# Redesigning an antibody against a HicA toxin

The starting design is an antibody Fv, a pair of heavy and light variable domains, with no convincing modelled position on its target, a HicA toxin from a Paenibacillus toxin-antitoxin system. Every structure and binding effect described here is computed, not measured.

Target sequence: MSKQMSEHEAFELEKLDIERLVEQGYRICSVREHLEGAHVTWAHPDFPGENVEQHVGTASGRKWFSHILIRQLQEQRSA

Starting design: VH: QVQLVQSGAEVKKPGSSVKVSCKVSGGTFGDYTINWVRQAPGQGLEWMGRISAKKGKTNYAQKFQGRVTITADESTSTAYMELSSLRSEDTAVYYCARSVKGISLDIWGQGTMVTVSS VL: DIQMTQSPSSLSASVGDRVTITCQASQDIRTYLNWYQHKPGKAPNLLISDATTLQTGVPSRFSGSGSGTHFTFTISSLQPEDIATYYCQHSLDIGSSTFGQGTKLEIK

Structure prediction before any mutation:
Amino acid sequence: MSKQMSEHEAFELEKLDIERLVEQGYRICSVREHLEGAHVTWAHPDFPGENVEQHVGTASGRKWFSHILIRQLQEQRSA
Amino acid sequence: QVQLVQSGAEVKKPGSSVKVSCKVSGGTFGDYTINWVRQAPGQGLEWMGRISAKKGKTNYAQKFQGRVTITADESTSTAYMELSSLRSEDTAVYYCARSVKGISLDIWGQGTMVTVSS
Amino acid sequence: DIQMTQSPSSLSASVGDRVTITCQASQDIRTYLNWYQHKPGKAPNLLISDATTLQTGVPSRFSGSGSGTHFTFTISSLQPEDIATYYCQHSLDIGSSTFGQGTKLEIK
Repeated sequence: MSKQMSEHEAFELEKLDIERLVEQGYRICSVREHLEGAHVTWAHPDFPGENVEQHVGTASGRKWFSHILIRQLQEQRSA
Repeated sequence: QVQLVQSGAEVKKPGSSVKVSCKVSGGTFGDYTINWVRQAPGQGLEWMGRISAKKGKTNYAQKFQGRVTITADESTSTAYMELSSLRSEDTAVYYCARSVKGISLDIWGQGTMVTVSS
Repeated sequence: DIQMTQSPSSLSASVGDRVTITCQASQDIRTYLNWYQHKPGKAPNLLISDATTLQTGVPSRFSGSGSGTHFTFTISSLQPEDIATYYCQHSLDIGSSTFGQGTKLEIK
């Protein structure tokens, strides 16, 4: 039988990916939500056309990137 | 259709430099990141570096840091790769390629043979 | 940084055979892995992005699977035109990339 990943383990991997993307300078440029999760498109302001697509399936993962997105929008407004 | 067309083959002496061009037709050049990949005879593919066409930002593979210079001219939709201090080991086919979704190289130039011989 | 190791380095197979090539990454790259086909005298051709996503126009006999550090590329029924060298490549890090050393595929 295939090993199934727990929701906590899945979230931790999603969180690691999100944190790597932020650390590397990526910013969220779009989000497409479905019943089974969200597709997040990340763009790098220095490298247009090199977008990264990420599927975020956990509820905690969706909360995590939403916090990032809110902070992004606040930074754009105050910059 | 987006196409990448490279300059012709070159024969160079050790210690000199070579500059290969990559002209992009179709699409919007400023939206692309242009990568350079080479293949020496009997060897695998080797990523050399890249440039954001509009921003001019570059990244170079550690192996080539200090010898490679990648530039872009938005007015002619052309990227360039210059490799200095050539050695016989630099004999290779040099490709330019557009990246999408990170460094996924979806459209490639036809390749430019550079031969370095004494 | 991230090393990509392919196995085998070369192989010979007959038309109609199932061919499997593996790629191992030196660290967890999740699904950020691409597969390329490279025929002599031609430019490399992107076949699969994101470990499993078949590119437009690529025949369905090609497939990819895996995540983390171990990835598999499969040709379900080898055709004569599939003679090429195949490369994996990671796409995890911004600003750097590494190809595997390649797998040369021949028809016997």

Antibody residues carry H: for the heavy chain or L: for the light chain, and target residues have no prefix. Numbering runs sequentially along each chain instead of following an antibody scheme. Each mutant is made from the template, meaning the best design so far.

Mutant 1 changes L:tyrosine 32 to arginine in CDR-L1, the first light-chain binding loop. Predicted binding is about the same, so the template stays. The arginine only grazes Val52, which seems too little to anchor an antibody that has no settled position.

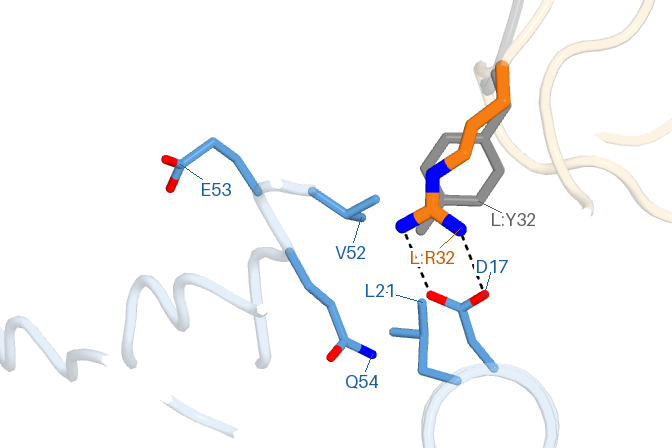
L:tyrosine 32 to arginine, with the old side chain in gray, the new one in orange, and target residues Asp17, Leu21, Val52, Glu53 and Gln54 in blue. In every panel, a dashed line is a polar contact in that particular model; the description keeps to bonds found in a majority of the models.

Mutant 2 combines H:serine 52 to glutamate with H:lysine 57 to arginine, both in CDR-H2. The pair is computed to be unfavorable and is dropped. Neither version docks reliably, so there are no contacts to explain the difference.

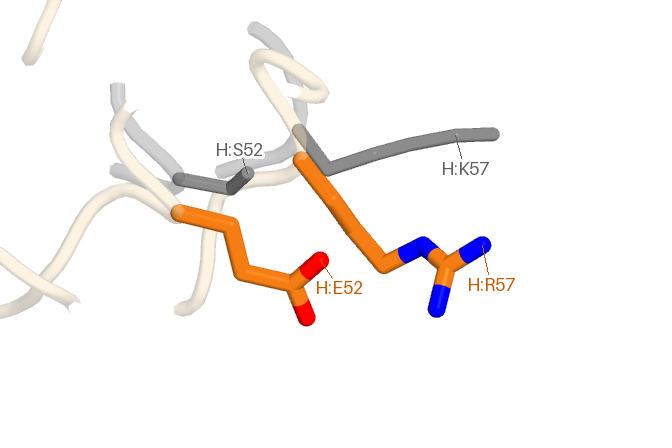
H:serine 52 to glutamate and H:lysine 57 to arginine, with the old binder laid onto the new pose and no target residue close enough to draw.

Mutant 3 changes H:isoleucine 103 to glutamate in CDR-H3. Predicted binding is weaker, and the template is unchanged. A negative charge may be unwelcome here, though that remains a guess while the antibody's placement is uncertain.

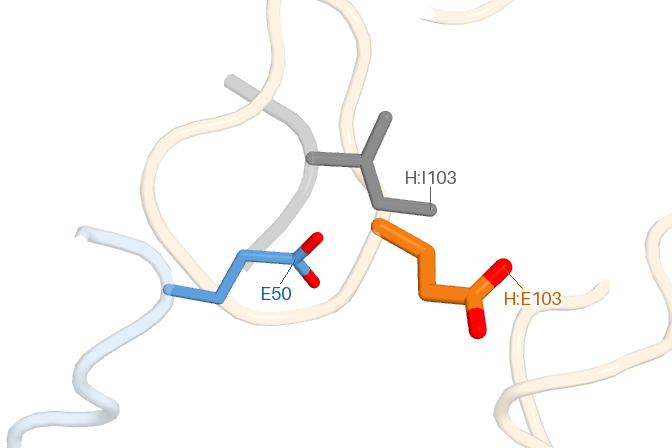
H:isoleucine 103 to glutamate, shown with Glu50.

Mutant 4 pairs H:lysine 55 to isoleucine with H:isoleucine 103 to phenylalanine. By the model it is more likely to bind, and it becomes the template. A defined interface now appears on a target loop. H:Ile55 rests against Asp46 and Pro48, while H:Phe103 lies against Phe47 and Glu50 and hydrogen-bonds to Glu50 through its backbone. A nonpolar side chain suits a proline ring, and aromatic rings pack well together, but either substitution or both could account for the gain.

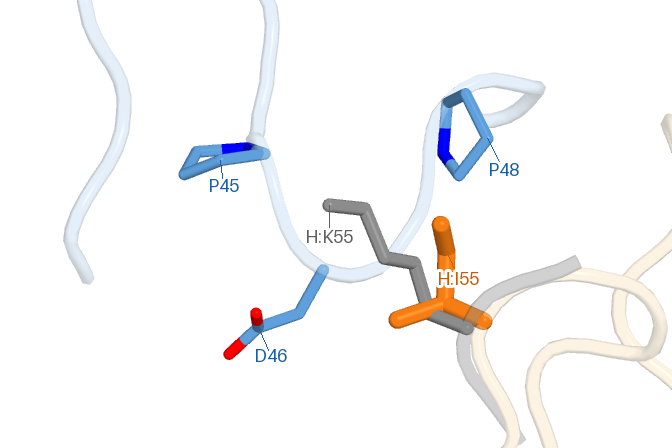
H:lysine 55 to isoleucine, shown with Pro45, Asp46 and Pro48.

Mutant 5 changes H:lysine 57 to isoleucine and H:phenylalanine 103 to aspartate. Predicted binding is much weaker, and neither is kept. In the template, H:Lys57 leans on Asp46 and Phe47, and H:Phe103 on Phe47 and Glu50, whereas the mutant has no dependable placement. Swapping a ring for an acid beside Glu50 is a plausible cause, although the loss of the lysine may also matter.

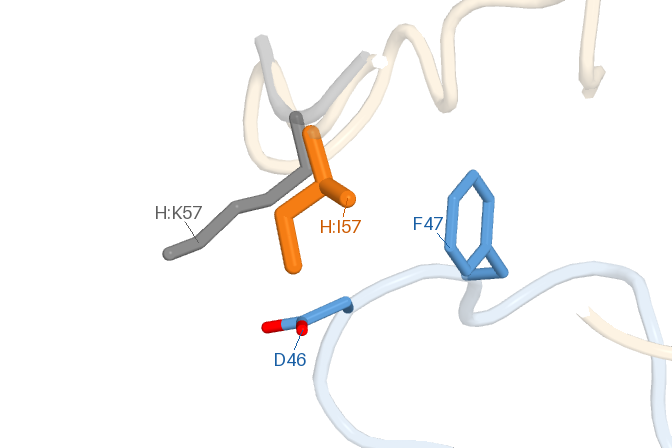
H:lysine 57 to isoleucine, with the mutant laid onto the earlier design's pose beside Asp46 and Phe47.

Mutant 6 changes L:leucine 92 to glutamate and L:aspartate 93 to leucine in CDR-L3. This is computed to be highly unfavorable, so the template stands. Beforehand, L:Leu92 sits against Arg20 and L:Asp93 hydrogen-bonds to Gln24, both on a target helix. Afterward, the model cannot place the antibody with confidence. A glutamate near an arginine looks attractive, but it apparently does not make up for what the pair disturbs.

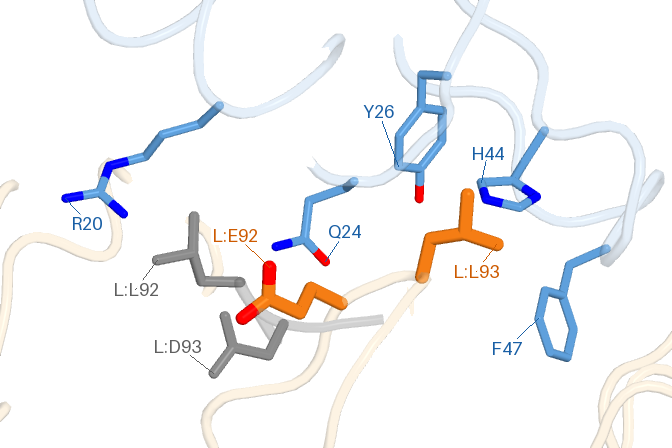
L:leucine 92 to glutamate and L:aspartate 93 to leucine, laid onto the earlier design's pose with Arg20, Gln24, Tyr26, His44 and Phe47.

Mutant 7 repeats L:tyrosine 32 to arginine on the current template. Predicted binding is stronger, and the substitution is carried forward. The arginine keeps the tyrosine's packing against Val52 and adds a salt bridge to Asp17, which seems to outweigh the lost hydrogen bond between L:Asp93 and Gln24. The contrast with mutant 1 suggests that this side chain helps only once the rest of the antibody holds it near a partner.

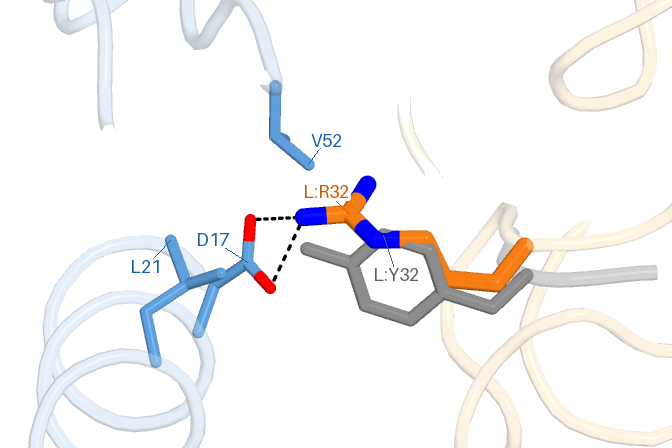
L:tyrosine 32 to arginine, shown with Asp17, Leu21 and Val52.

Mutant 8 changes L:leucine 92 to phenylalanine. The substitution is computed to be favorable and joins the template. Both residues press against Arg20 and make a backbone hydrogen bond to Gln24, so the contacts alone do not explain the gain. A flat ring may simply offer arginine a better surface to lie on.

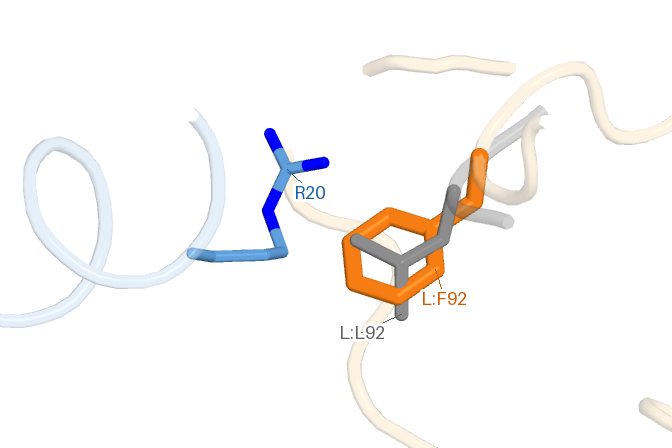
L:leucine 92 to phenylalanine, shown with Arg20.

Mutant 9 changes L:arginine 32 to glycine. The model rates it far less likely to bind, and the arginine stays. In this template L:Arg32 touches Val52 but no longer bridges to Asp17, and it sits near the like charge of Arg20. Glycine removes that possible repulsion, yet makes no lasting contact, and the backbone hydrogen bond from H:Lys101 to Glu50 also disappears. Bulk here may help seat the whole antibody.

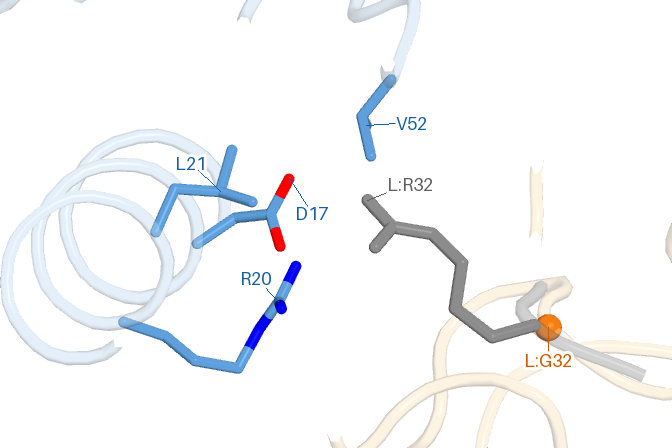
L:arginine 32 to glycine, shown with Asp17, Arg20, Leu21 and Val52.

Mutant 10 changes L:glycine 95 to arginine. Predicted binding is stronger, making this the new template. The glycine has no stable partner, while the long, positive arginine reaches Glu23 on the helix and forms a salt bridge. The backbone of L:Phe92 also gains a hydrogen bond to Arg20, which suggests that CDR-L3 now fits more closely.

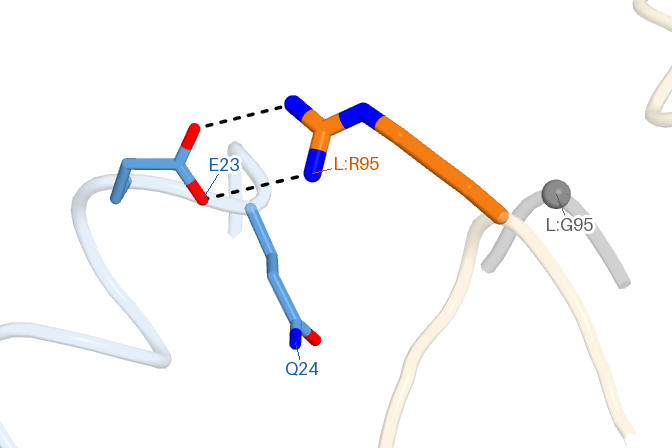
L:glycine 95 to arginine, shown with Glu23 and Gln24.

Mutant 11 changes H:valine 100 to asparagine. It is less likely to bind, by the model, and is set aside. The valine only brushes Gly49 and Glu50, whereas the asparagine makes a backbone hydrogen bond to Glu50. However, H:Gly102 loses its backbone pairing with Glu50, and L:Arg30 comes off Leu13. The new bond seems to cost more than it brings.

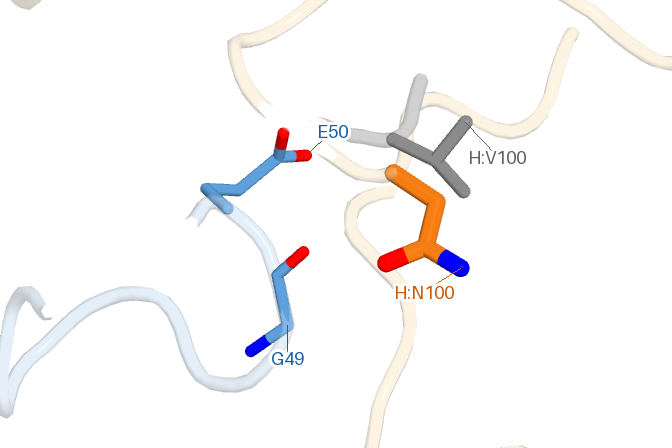
H:valine 100 to asparagine, shown with Gly49 and Glu50.

Mutant 12 combines H:threonine 33 to isoleucine, in CDR-H1, with L:aspartate 93 to proline. Predicted binding is far weaker, and both are discarded. H:Thr33 nestles against Phe47 and Glu50 and hydrogen-bonds to the latter, while L:Asp93 hardly reaches Gln24. The mutant has no clear docking position. Isoleucine lacks threonine's hydroxyl and proline restricts the backbone, so either could be responsible.

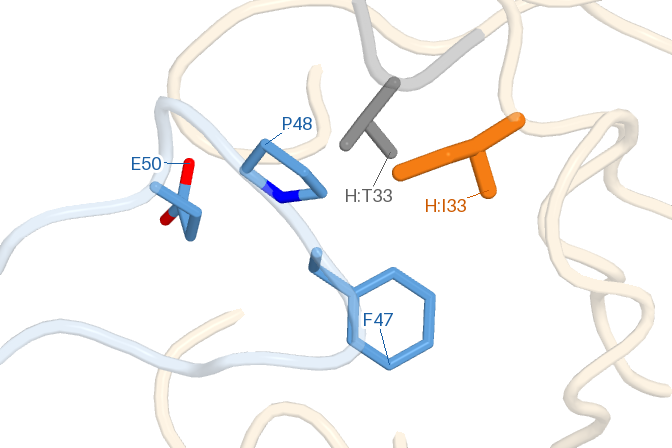
H:threonine 33 to isoleucine, shown with Phe47, Pro48 and Glu50.

Mutant 13 changes H:serine 99 to phenylalanine and L:arginine 95 to serine. The combination is computed to be very unfavorable and is not kept. In the template, H:Ser99 hydrogen-bonds to Glu50 and L:Arg95 pairs with Glu23. Neither replacement can do the same job, and removing partners from both glutamates may be why the antibody no longer settles on the target.

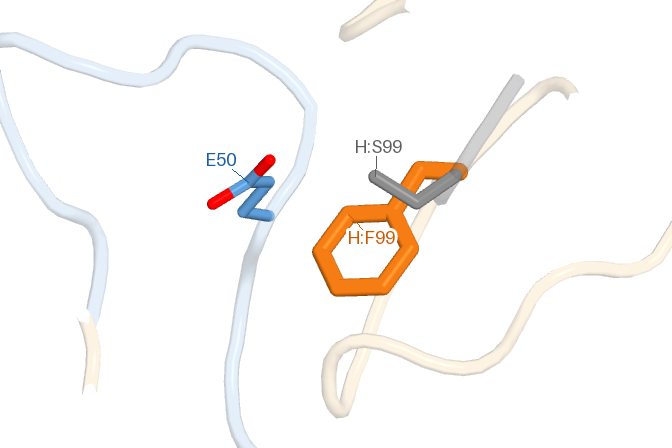
H:serine 99 to phenylalanine, shown with Glu50.

Mutant 14 pairs H:lysine 57 to tyrosine with L:aspartate 28 to threonine. By the model it is much less likely to bind, so the template holds. The tyrosine meets Asp46 and Phe47 as the lysine does, though without a positive charge, and L:Thr28 gives up a faint contact with Leu13. Elsewhere, L:Asp93 gains a salt bridge to Arg20, but L:Arg30 leaves Leu13, L:Ile94 leaves Tyr26, and L:Phe92 loses its backbone bond to Arg20. The light chain appears to shift to a poorer fit.

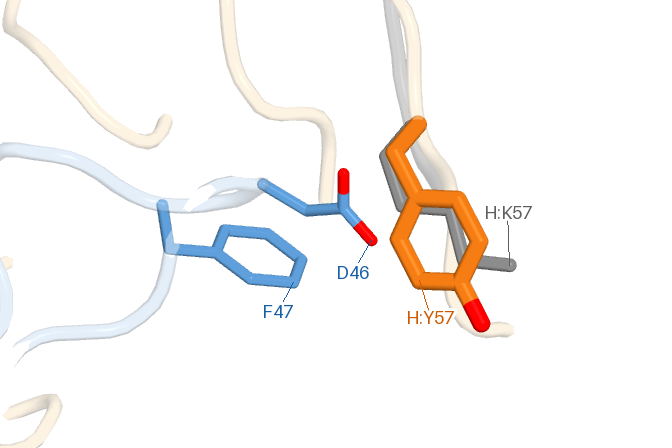
H:lysine 57 to tyrosine, shown with Asp46 and Phe47.

Mutant 15 changes H:phenylalanine 103 to tyrosine and L:arginine 30 to phenylalanine. Predicted binding is much weaker, and the pair is dropped. H:Tyr103 loses the phenylalanine's hold on Phe47 and Glu50, and backbone bonds from H:Lys101 and H:Gly102 to the target loop go too. L:Phe30 lies against Leu16, Asp17 and Arg20, without the arginine's Leu13 contact or Asp17 salt bridge. New bridges from H:Arg50 to Glu50 and L:Arg32 to Asp17 do not compensate. The tyrosine hydroxyl may fit poorly, but its effect is not isolated.

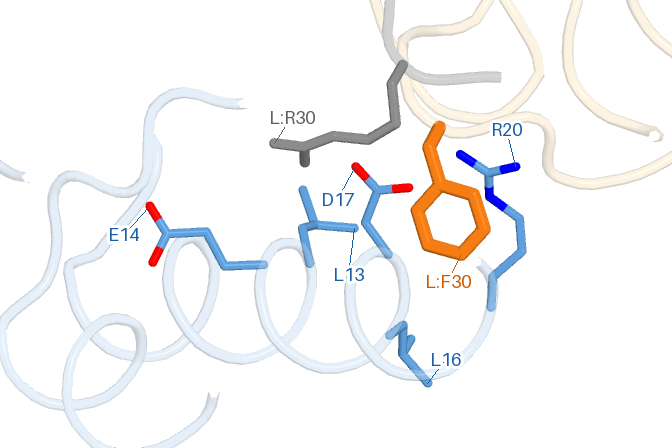
L:arginine 30 to phenylalanine, shown with Leu13, Glu14, Leu16, Asp17 and Arg20.

Mutant 16 changes H:threonine 33 to tryptophan and H:serine 52 to methionine. These are computed to be strongly unfavorable together, and neither is retained. Both original residues sit against Phe47, with H:Thr33 hydrogen-bonding to Glu50 and H:Ser52 to the backbone of Asp46. The mutant cannot be placed reliably, probably because the larger side chains crowd the loop and lack those hydroxyls.

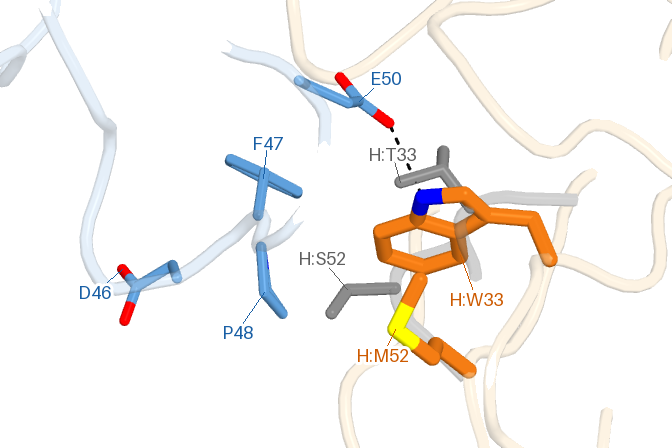
H:threonine 33 to tryptophan and H:serine 52 to methionine, shown with Asp46, Phe47, Pro48 and Glu50.

Mutant 17 combines L:isoleucine 94 to tyrosine with L:arginine 95 to lysine. The model finds it far less likely to bind, leaving the template in place. The tyrosine covers the same patch as the isoleucine: Gln24, Tyr26, His44 and Phe47. The lysine, despite its charge, loses the bridge to Glu23, and H:Lys101 and H:Gly102 lose backbone bonds to the target loop. Lysine's shorter reach, tyrosine's bulk or both may be the cause.

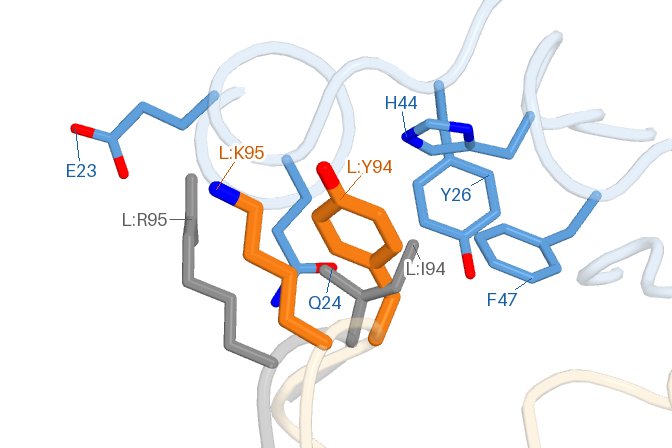
L:isoleucine 94 to tyrosine and L:arginine 95 to lysine, shown with Glu23, Gln24, Tyr26, His44 and Phe47.

Mutant 18 changes H:serine 52 to glutamine and H:valine 100 to asparagine. Predicted binding is far weaker, and the mutant is rejected. The glutamine touches Phe47 and Pro48 but lacks the serine's bond to the Asp46 backbone, while H:Asn100, like the valine, just skims Gly49 and Glu50. Glu50 gains a salt bridge with H:Arg50 but loses its bonds to H:Thr33 and H:Lys101. The setback exceeds that of the asparagine alone in mutant 11, suggesting that the glutamine adds to the harm.

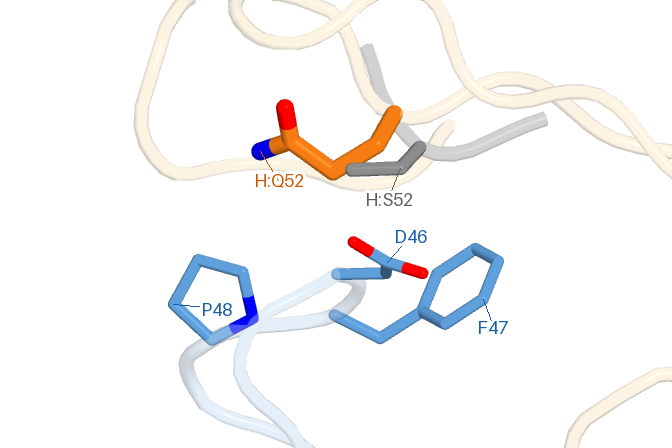
H:serine 52 to glutamine, shown with Asp46, Phe47 and Pro48.

The best design overall is mutant 10, which differs from the start by H:Ile55, H:Phe103, L:Arg32, L:Phe92 and L:Arg95. Its predicted binding is far stronger than that of the starting design, and its interface is modelled with moderate confidence.

Final design: VH: QVQLVQSGAEVKKPGSSVKVSCKVSGGTFGDYTINWVRQAPGQGLEWMGRISAKIGKTNYAQKFQGRVTITADESTSTAYMELSSLRSEDTAVYYCARSVKGFSLDIWGQGTMVTVSS VL: DIQMTQSPSSLSASVGDRVTITCQASQDIRTRLNWYQHKPGKAPNLLISDATTLQTGVPSRFSGSGSGTHFTFTISSLQPEDIATYYCQHSFDIRSSTFGQGTKLEIK

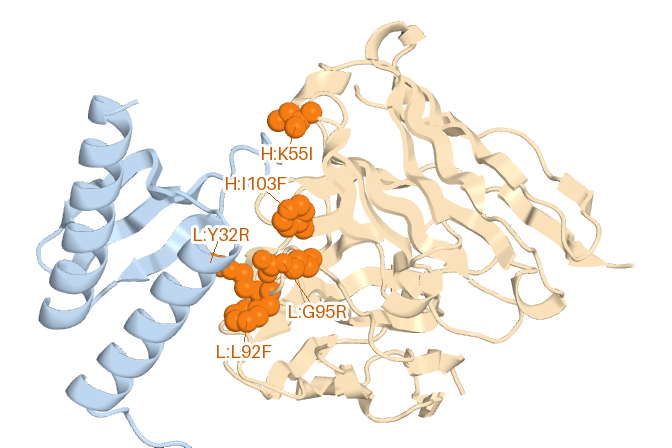
The whole final complex, with the target in pale blue, the binder in pale orange and the side chains that differ from the start as orange spheres.

The predictions favor a binder that holds both a loop and a helix of this target. On the loop, from Asp46 to Asn51, they favor phenylalanine at H:103 against Phe47 and isoleucine at H:55 against Pro48, though those two arrive together and share the credit. The long side chains of H:Arg50 and H:Lys57 also flank Phe47. Small hydroxyl-bearing residues supply hydrogen bonds, H:Thr33 and H:Ser99 to Glu50 and H:Ser52 to the Asp46 backbone, while H:Lys101 and H:Gly102 pair backbone to backbone with the loop.

On the helix, the predictions favor arginines at L:30 and L:95 for Asp17 and Glu23, and an aromatic ring at L:92 against Arg20. L:Ile94 spans the patch between helix and loop. Arginine is also preferred at L:32, although it is not among the main contacts of the final model.

The mutants with weaker predicted binding suggest what to avoid, with the caution that most carry two substitutions: an acid at H:103, glycine at L:32, bulk in place of the small hydroxyl residues, and changes that loosen the CDR-H3 backbone from Gly49 and Glu50. A new salt bridge or hydrogen bond tends to be computed as favorable only when that core stays intact.